Researcher: The target is an octopus 2-aminoethanethiol dioxygenase-like protein, or one domain of it: MSLLQLIGKAAYKCILSSNKKSDFQELKNLFSRVQKSDLNFTACSDYDLDKYRQIFLQIFEDTKIMAFIVILAENARIPLHDHHQMNGFVKIIEGCAKVETFTPVKEGRSPSEIICRRELEGEITSETKSCLTLSPNFGNIHQLSAINGPCAFFDILFPPYESDCLADIWKDIRERIKYRGKIFWGKANIGNFGFEWIDG

The starting nanobody, numbered sequentially, is: QVQLQESGGGLVQAGGSLRLSCAASGSIYIPSSMGWYRQAPGKQRELVAHSFFLGIAIYADSVKGRFTISRDNAKNTVYLQMNSLKPEDTAVYYCNARFFDGLPGMLSYWGQGTQVTVSS

Co-folded model of the target and the binder:
Amino acid sequence: MSLLQLIGKAAYKCILSSNKKSDFQELKNLFSRVQKSDLNFTACSDYDLDKYRQIFLQIFEDTKIMAFIVILAENARIPLHDHHQMNGFVKIIEGCAKVETFTPVKEGRSPSEIICRRELEGEITSETKSCLTLSPNFGNIHQLSAINGPCAFFDILFPPYESDCLADIWKDIRERIKYRGKIFWGKANIGNFGFEWIDG
Amino acid sequence: QVQLQESGGGLVQAGGSLRLSCAASGSIYIPSSMGWYRQAPGKQRELVAHSFFLGIAIYADSVKGRFTISRDNAKNTVYLQMNSLKPEDTAVYYCNARFFDGLPGMLSYWGQGTQVTVSS
């Protein structure tokens, strides 16, 4: 059984057990071992990154799981965003990414502000042993950018975005941001909680 | 703005073959996946085949072994080779393309459809 088949089975197990801690940890351990050879992925340079600064290659989707390889041209980024009620795993398979992840703690001064705890800030590479994780209550707000060249990462999400519902969710999120002002992430006042103000 | 151009439909005798094609244009993003769906009069739109990257595709049970989906990524084009056609394959066939536009999540775009008619 291939590593990807084992990951798929472990993800279904997590879904069926409502993310029991041991099942989540098993999936995290398996996902952390992924390399580009497990994906038949050769190189970022196989893609026209001058024309397409961000490339999302959908690898799989069914009613329970969605999986991608994402390729970013140097200095391209996936801007700060959330994953509404999703669990996710991200493994860098080529290059280096600058990553920030956050967990919401409370609302800020206005409805367009949210105070977060920063869970991670750093540079991760294909040599990094562990994967990134997110869940509805941990690290579900993040941004990534490719640094020192292009970057590729393998990503699974569950549950998946619904096809037509994903269009409505994306539209709703984008329209909320557009009509309700900027969403920005203030620095928390308490202890070691923190994230920097991000305009955007 | 994203546009999908289908072609290759038509009238064919049972047991015959057709090849559908659909090219995506008008986006600064590559389609994240592409597929074919069909709708017969009075019925709901149903999956025929959906092509993912790295040689992965899914098929409706009713077409497995007869239909083959493939992609030309350089042209952002998806193809459906339909062999051993049956009268029950008669439907309007719609191309679907899924895109990301810089944020997580997908937008679905649909073509106008191409008629496939299989006579006995």
């Amino acid at each position: 059984m291939s590593l990807l088949q084992l990951i798929g089975k472990a993800a279904y197990k997590c879904i069926l057990s409502s993310n029991k801690k041991s099942d989540f940890q098993e999936l995290k351990n398996l996902f952390s071992r992924v390399q580009k050879s497990d994906l038949n992925f050769t190189a970022c340079s196989d893609y026209d990154l001058d024309k397409y600064r961000q490339i999302f290659l959908q690898i799989f989707e069914d009613t329970k799981i969605m999986a991608f390889i994402v390729i970013l041209a140097e200095n391209a980024r996936i801007p700060l965003h959330d994953h509404h009620q999703m669990n996710g795993f991200v493994k860098i398979i080529e290059g280096c990414a600058k990553v920030e992840t956050f967990t919401p703690v409370k609302e800020g001064r206005s409805p367009s502000e949210i105070i977060c705890r920063r869970e991670l800030e750093g540079e991760i590479t294909s040599e990094t042993k562990s994967c990134l994780t997110l869940s509805p209550n941990f690290g579900n707000i993040h941004q990534l950018s490719a640094i020192n060249g292009p970057c590729a990462f393998f990503d699974i999400l569950f549950p998946p975005y619904e096809s037509d519902c994903l269009a409505d969710i994306w539209k709703d999120i984008r329209e909320r941001i557009k009509y309700r002002g900027k969403i920005f992430w203030g620095k928390a006042n308490i202890g070691n909680f923190g994230f920097e103000w991000i305009d955007g | 703005q994203v546009q999908l151009q289908e072609s290759g439909g038509g009238l064919v005798q049972a047991g015959g073959s057709l090849r559908l094609s659909c090219a995506a244009s008008g986006s600064i993003y590559i389609p994240s996946s592409m597929g074919w769906y069909r709708q017969a009069p009075g019925k709901q739109r149903e999956l025929v085949a959906h092509s993912f990257f790295l040689g992965i595709a899914i098929y409706a049970d009713s077409v497995k072994g007869r239909f083959t989906i493939s992609r030309d990524n350089a042209k952002n084009t998806v193809y459906l080779q339909m062999n051993s056609l049956k009268p029950e394959d008669t439907a309007v066939y719609y191309c679907n393309a899924r895109f990301f536009d810089g944020l997580p999540g997908m937008l679905s775009y649909w073509g106008q459809g191409t008629q496939v008619t299989v006579s006995s």

How does it sit?

Modeller: Structures and outcomes here are all computed, with effects drawn from comparing predicted interfaces rather than from measurement. CDR1 and CDR2 lie along the target strand from Gln54 to Glu61, hydrogen-bonding to its backbone. CDR3 reaches the target's Phe56, Phe68, His81 and Trp170.

Researcher: The first trial is P104Y, in CDR3. The proline packs against target His81, His83 and Trp170.

Modeller: The modelled interface improves, making this the incumbent. Tyr104 only grazes target Arg174, so its own contacts explain little. Removing proline may let the loop resettle.

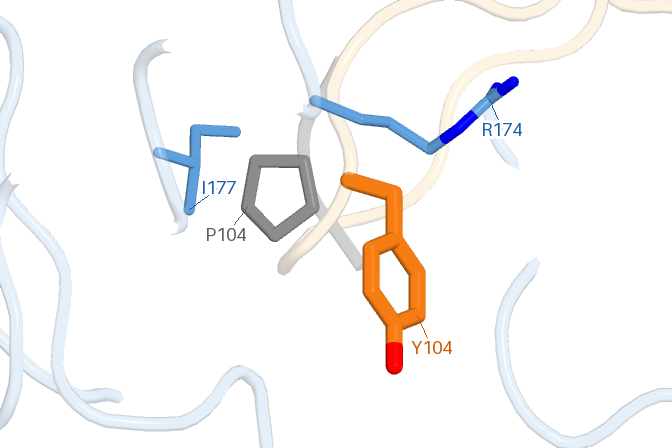
P104Y near target Arg174 and Ile177 (blue), the old side chain (gray) overlaid on the new (orange). The close-ups each come from a single predicted structure, whose polar contacts are dashed; the text goes by what most predictions agree on, which may be fewer bonds.

Researcher: And Y29G/L54G/Y104G? Binder Tyr29 rests on target Tyr52, Leu54 on target Leu39 and Ile59, and Tyr104 brushes Arg174.

Modeller: It is predicted to bind more weakly. The pose moves, and Gly54 hydrogen-bonds to target Asn40. Glycine probably sacrifices packing and loosens the loops.

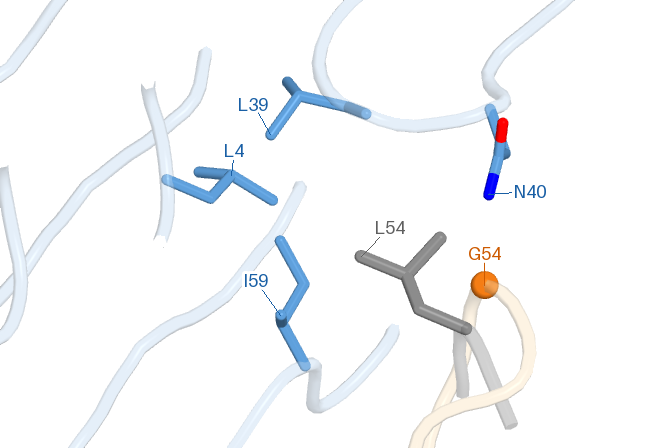
L54G with target Leu39, Asn40 and Ile59.

Researcher: What about L54M/F100Y/G102A? Besides that leucine, it changes Phe100, against target Phe56, Gln58, Met66 and Phe68, and Gly102, whose backbone bonds to target Gln54.

Modeller: Predicted binding tightens, and these edits carry forward. Met54 packs along target Leu57 to Ile59 and against Ile69. Tyr100 keeps its packing and adds hydrogen bonds to target Gln58 and Glu61, while Ala102 meets target Ile78. Any of them could be responsible.

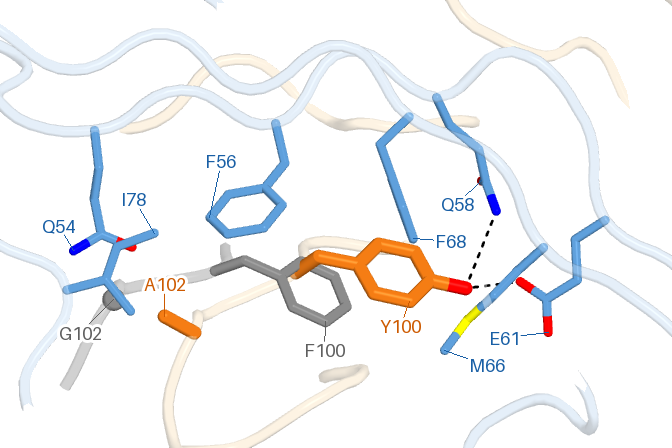
F100Y and G102A with target Phe56, Gln58, Glu61 and Ile78.

Researcher: Next is S32Y/M54L/Y100F. This undoes the methionine and tyrosine edits and replaces Ser32, which hydrogen-bonds to the backbone of target Phe56.

Modeller: The modelled interface deteriorates sharply, and no reliable pose emerges. Leu54 and Phe100 are tolerated in earlier designs, so I suspect tyrosine is too bulky at 32.

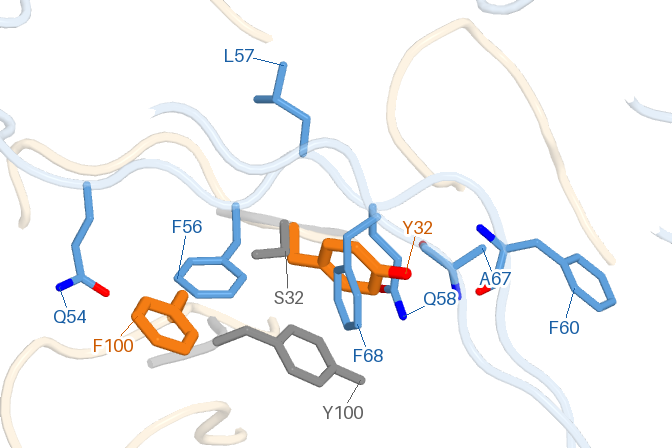
Y100F and S32Y laid onto the earlier pose, near target Phe56 and Gln58.

Researcher: What does L107I do? The leucine has no lasting target contact.

Modeller: Predicted binding is essentially unchanged, so the incumbent stays. Isoleucine makes no lasting contact either, which probably explains it.

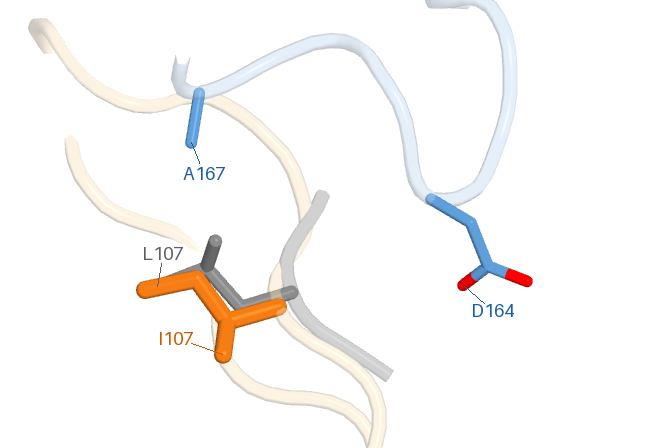
L107I with target Asp164 and Ala167.

Researcher: And Y100F/Y104G/M106R? Tyr100 bonds to target Gln58 and Glu61, Tyr104 now lies on target Trp170 and Arg174, and Met106 has no stable partner.

Modeller: The modelled interface deteriorates. Arg106 forms a salt bridge with Glu61, but the hydrogen bonds at 100 and the ring packing at 104 disappear. Those losses may outweigh it.

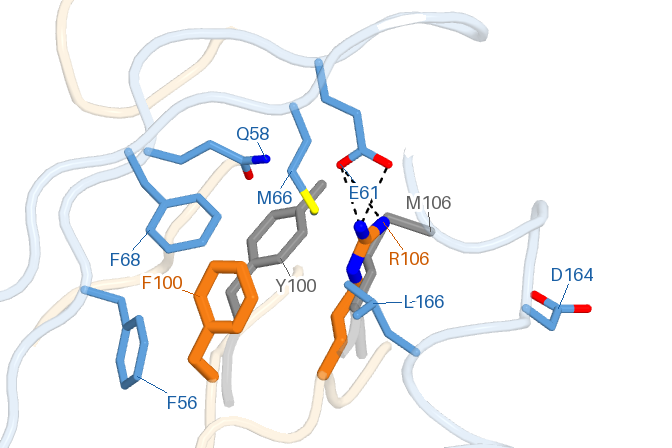
Y100F and M106R with target Gln58, Glu61 and Asp164.

Researcher: How about Y29I/M54V/L103I? Tyr29 skims target Tyr52 and Gln54, Met54 lies along the strand, and Leu103 touches target Pro79 and His81.

Modeller: It is predicted to bind far more weakly, in a shifted pose. Ile103 keeps its partners, but Val54 leaves the strand for target Asn40. A short, branched side chain may suit that spot poorly.

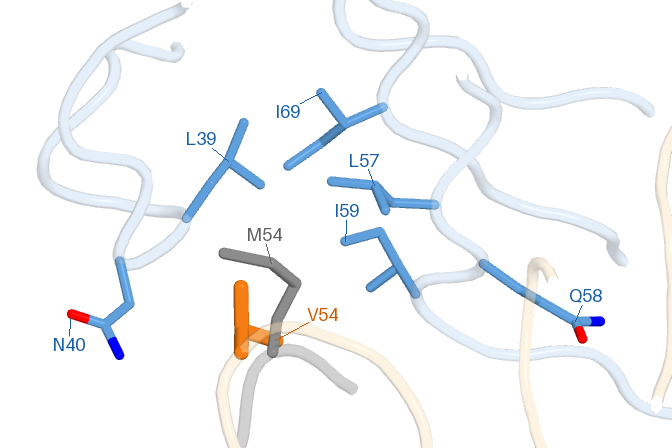
M54V with target Asn40, Leu57, Ile59 and Ile69.

Researcher: Then F53Y/Y104R/G105R? Phe53 packs on target Tyr47 and Leu57, Tyr104 on Trp170 and Arg174, and Gly105 grazes target Tyr161 and Trp170.

Modeller: Weaker binding is predicted. Tyr53 hydrogen-bonds to Tyr47, and Arg104 pairs with target Asp155 among hydrophobic residues. However, the pose shifts and Met54 loses strand contacts, possibly the greater cost.

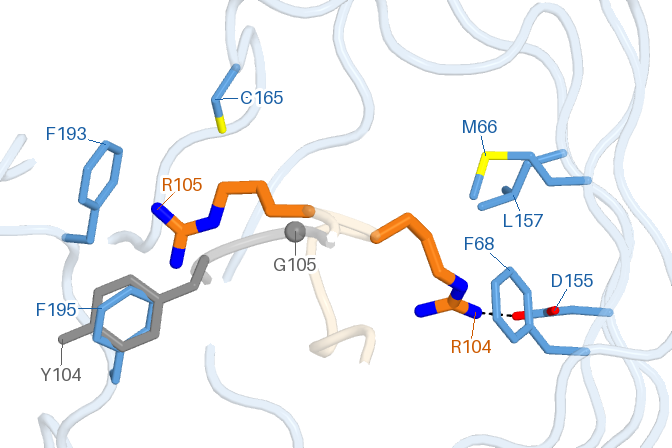
Y104R and G105R near target Met66, Phe68 and Asp155, the old binder overlaid on the new pose.

Researcher: What of S108E? The serine makes no steady contact.

Modeller: The modelled interface deteriorates. Glu108 finds no partner, and the binder shifts. Repulsion from nearby target Asp164 is plausible.

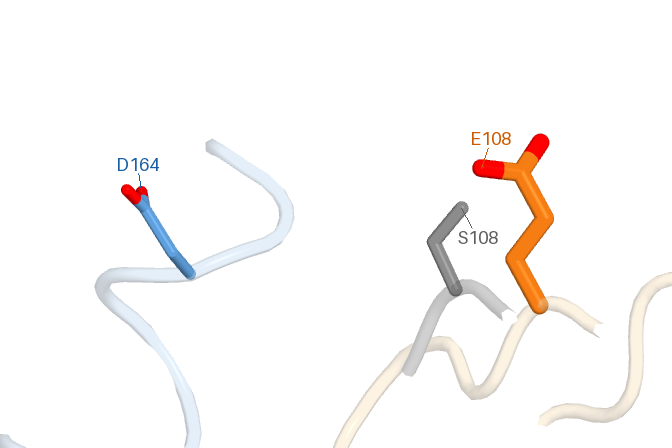
S108E with target Asp164.

Researcher: And I30K/I58L/D101M? Ile30 sits on target Tyr47 and Ile55. Binder Ile58 brushes target Phe60 and Glu61, and Asp101 brushes target Gln54, Phe56 and Trp170.

Modeller: Predicted binding weakens greatly. Lys30 packs on target Tyr52 and Ile55, the other new residues contribute little, and CDR2 loses contacts. Charge on that hydrophobic patch may be costly, though this trial cannot isolate it.

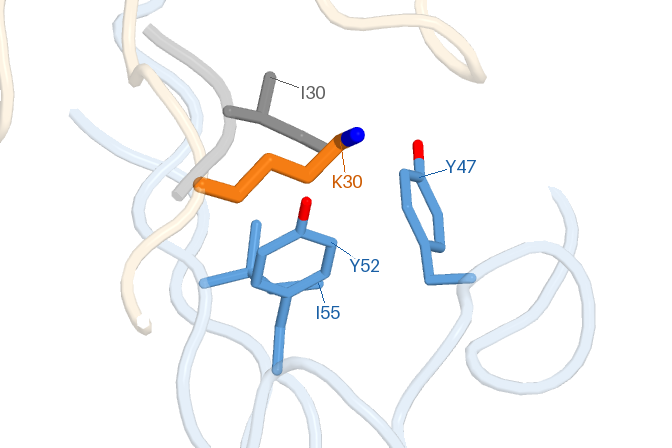
I30K with target Tyr47, Tyr52 and Ile55.

Researcher: What about M106R alone? The methionine still lacks a stable partner.

Modeller: The design is predicted to bind more tightly and becomes the incumbent. Arg106 forms salt bridges with target Glu61 and Asp164, packs on Tyr161 and pairs backbones with Cys165. Binder Tyr29, Phe99 and Asp101 also settle onto target Trp170. Positive charge seems to suit this acidic patch, suggesting that the accompanying edits caused the earlier combination's decline.

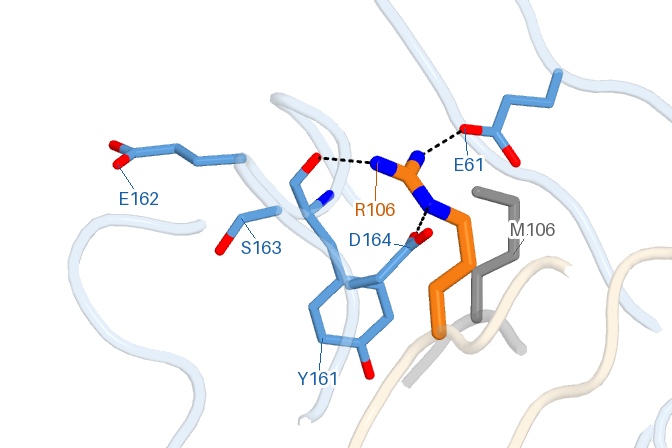
M106R with target Glu61, Tyr161 and Asp164.

Researcher: And F52E? This binder phenylalanine covers target Gln58 through Glu61.

Modeller: The modelled interface deteriorates severely. Glutamate hardly reaches those residues. It gives up a broad ring and probably repels Glu61.

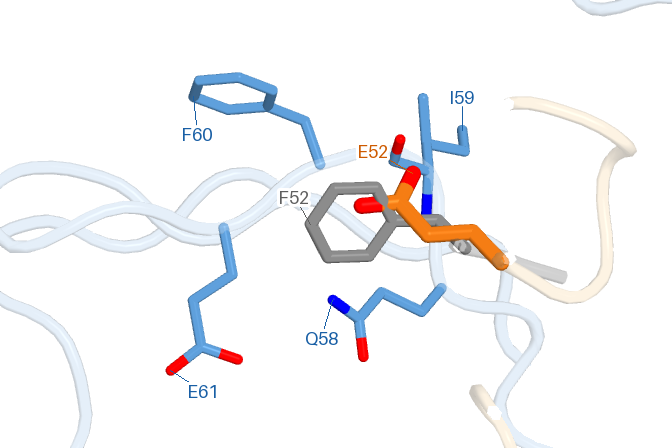
F52E with target Gln58, Ile59, Phe60 and Glu61.

Researcher: Next, A102G/Y104G/L107Y. In the incumbent, Ala102 touches target Phe56 and Ile78, Tyr104 target Ile169, Trp170 and Arg176, and Leu107 target Ala167 and Trp170.

Modeller: Much weaker binding is predicted, with a changed pose. Tyr107 reaches target Cys165 and Ile169, but the glycines lose their predecessors' packing, likely unanchoring CDR3.

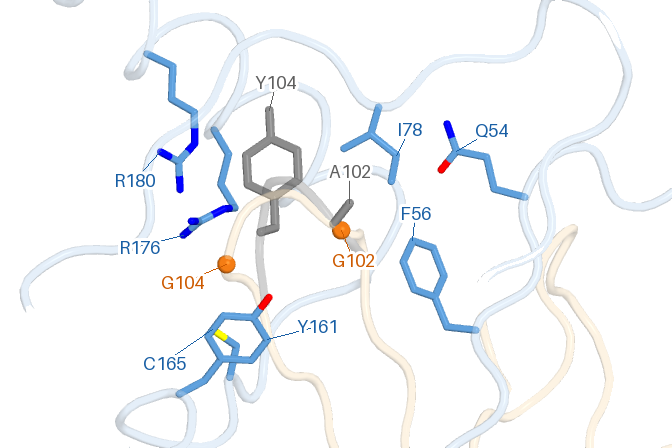
Y104G and A102G with target Phe56, Ile78, Tyr161 and Arg176.

Researcher: How does I28S/Y29R/L107I fare? Ile28 skims target Tyr52, while Tyr29 and Leu107 both rest on target Trp170.

Modeller: The modelled interface deteriorates greatly. Ile107 keeps the leucine's partners, whereas Arg29 turns from Trp170 to target Gln54. That points tentatively to the CDR1 edits.

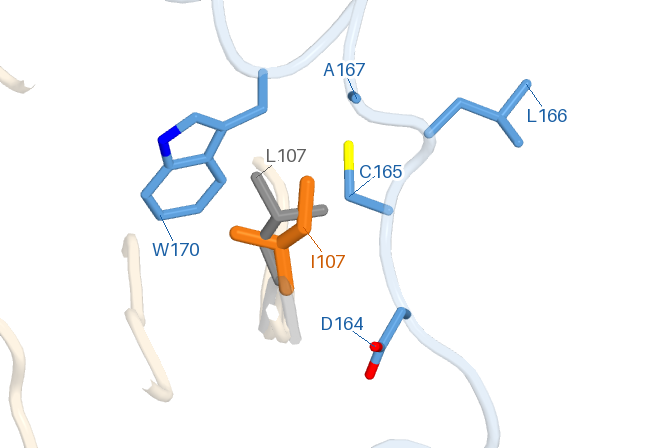
L107I with target Cys165, Ala167 and Trp170.

Researcher: And R98D/F99Q/Y104H? Arg98 grazes target Glu61, and Phe99 and Tyr104 pack against target Trp170.

Modeller: It is predicted to bind much more weakly. The pose shifts, Asp98 and Gln99 hold no contacts, and His104 only brushes Trp170 and Arg174. Lost aromatic packing and added negative charge could both matter.

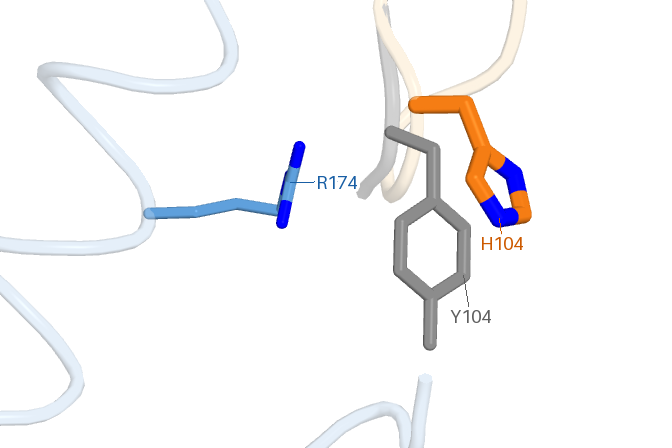
Y104H near target Arg174, the old binder overlaid on the new pose.

Researcher: What about S108D? The serine now hydrogen-bonds to target Asp164.

Modeller: Predicted binding weakens. Those bonds vanish and the pose moves. As with glutamate, like charges probably repel.

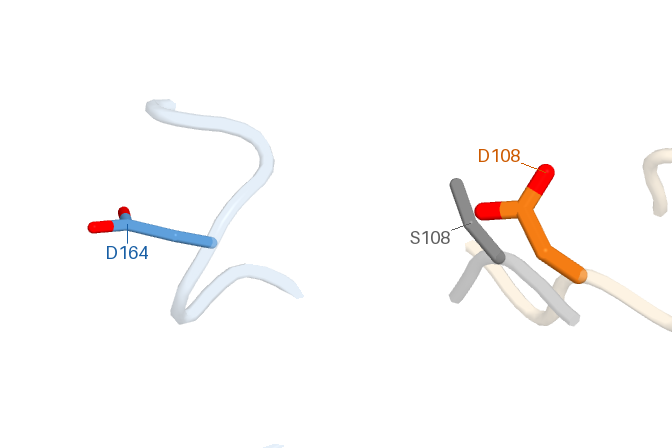
S108D with target Asp164.

Researcher: Which design stands best overall?

Modeller: The incumbent, L54M/F100Y/G102A/P104Y/M106R, has a confidently modelled interface and is predicted to bind far more tightly than the start: QVQLQESGGGLVQAGGSLRLSCAASGSIYIPSSMGWYRQAPGKQRELVAHSFFMGIAIYADSVKGRFTISRDNAKNTVYLQMNSLKPEDTAVYYCNARFYDALYGRLSYWGQGTQVTVSS

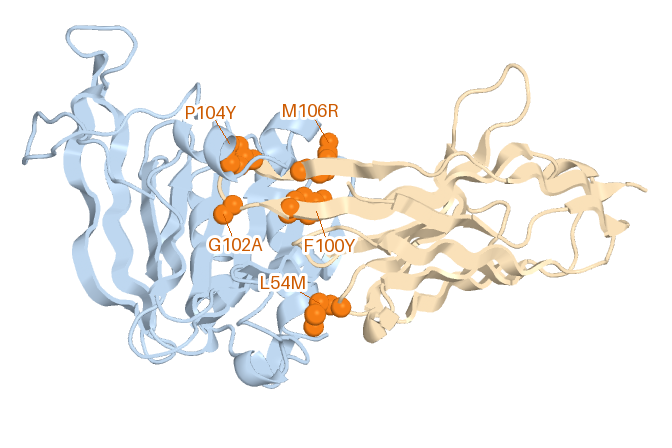
The final complex, target pale blue and binder pale orange, with changed side chains as orange spheres.

Researcher: So what does this target want?

Modeller: The predictions favor a binder that follows the strand around target Gln58, with aromatic Phe52, backbone pairing from Phe53 and Met54, and probably a small residue at 32 and a hydrophobic one at 30. In CDR3, they favor tyrosine at 104 near target Trp170 and arginine at 106 between target Glu61 and Asp164. Tyr100, combining packing with hydrogen bonds, and Ala102 are supported as a group with Met54.

Single edits argue against glutamate at binder position 52 and either acidic residue at 108. Combined edits suggest, less firmly, avoiding glycine or valine at 54, glycine at 104, and the loss of the aromatic rings around target Trp170.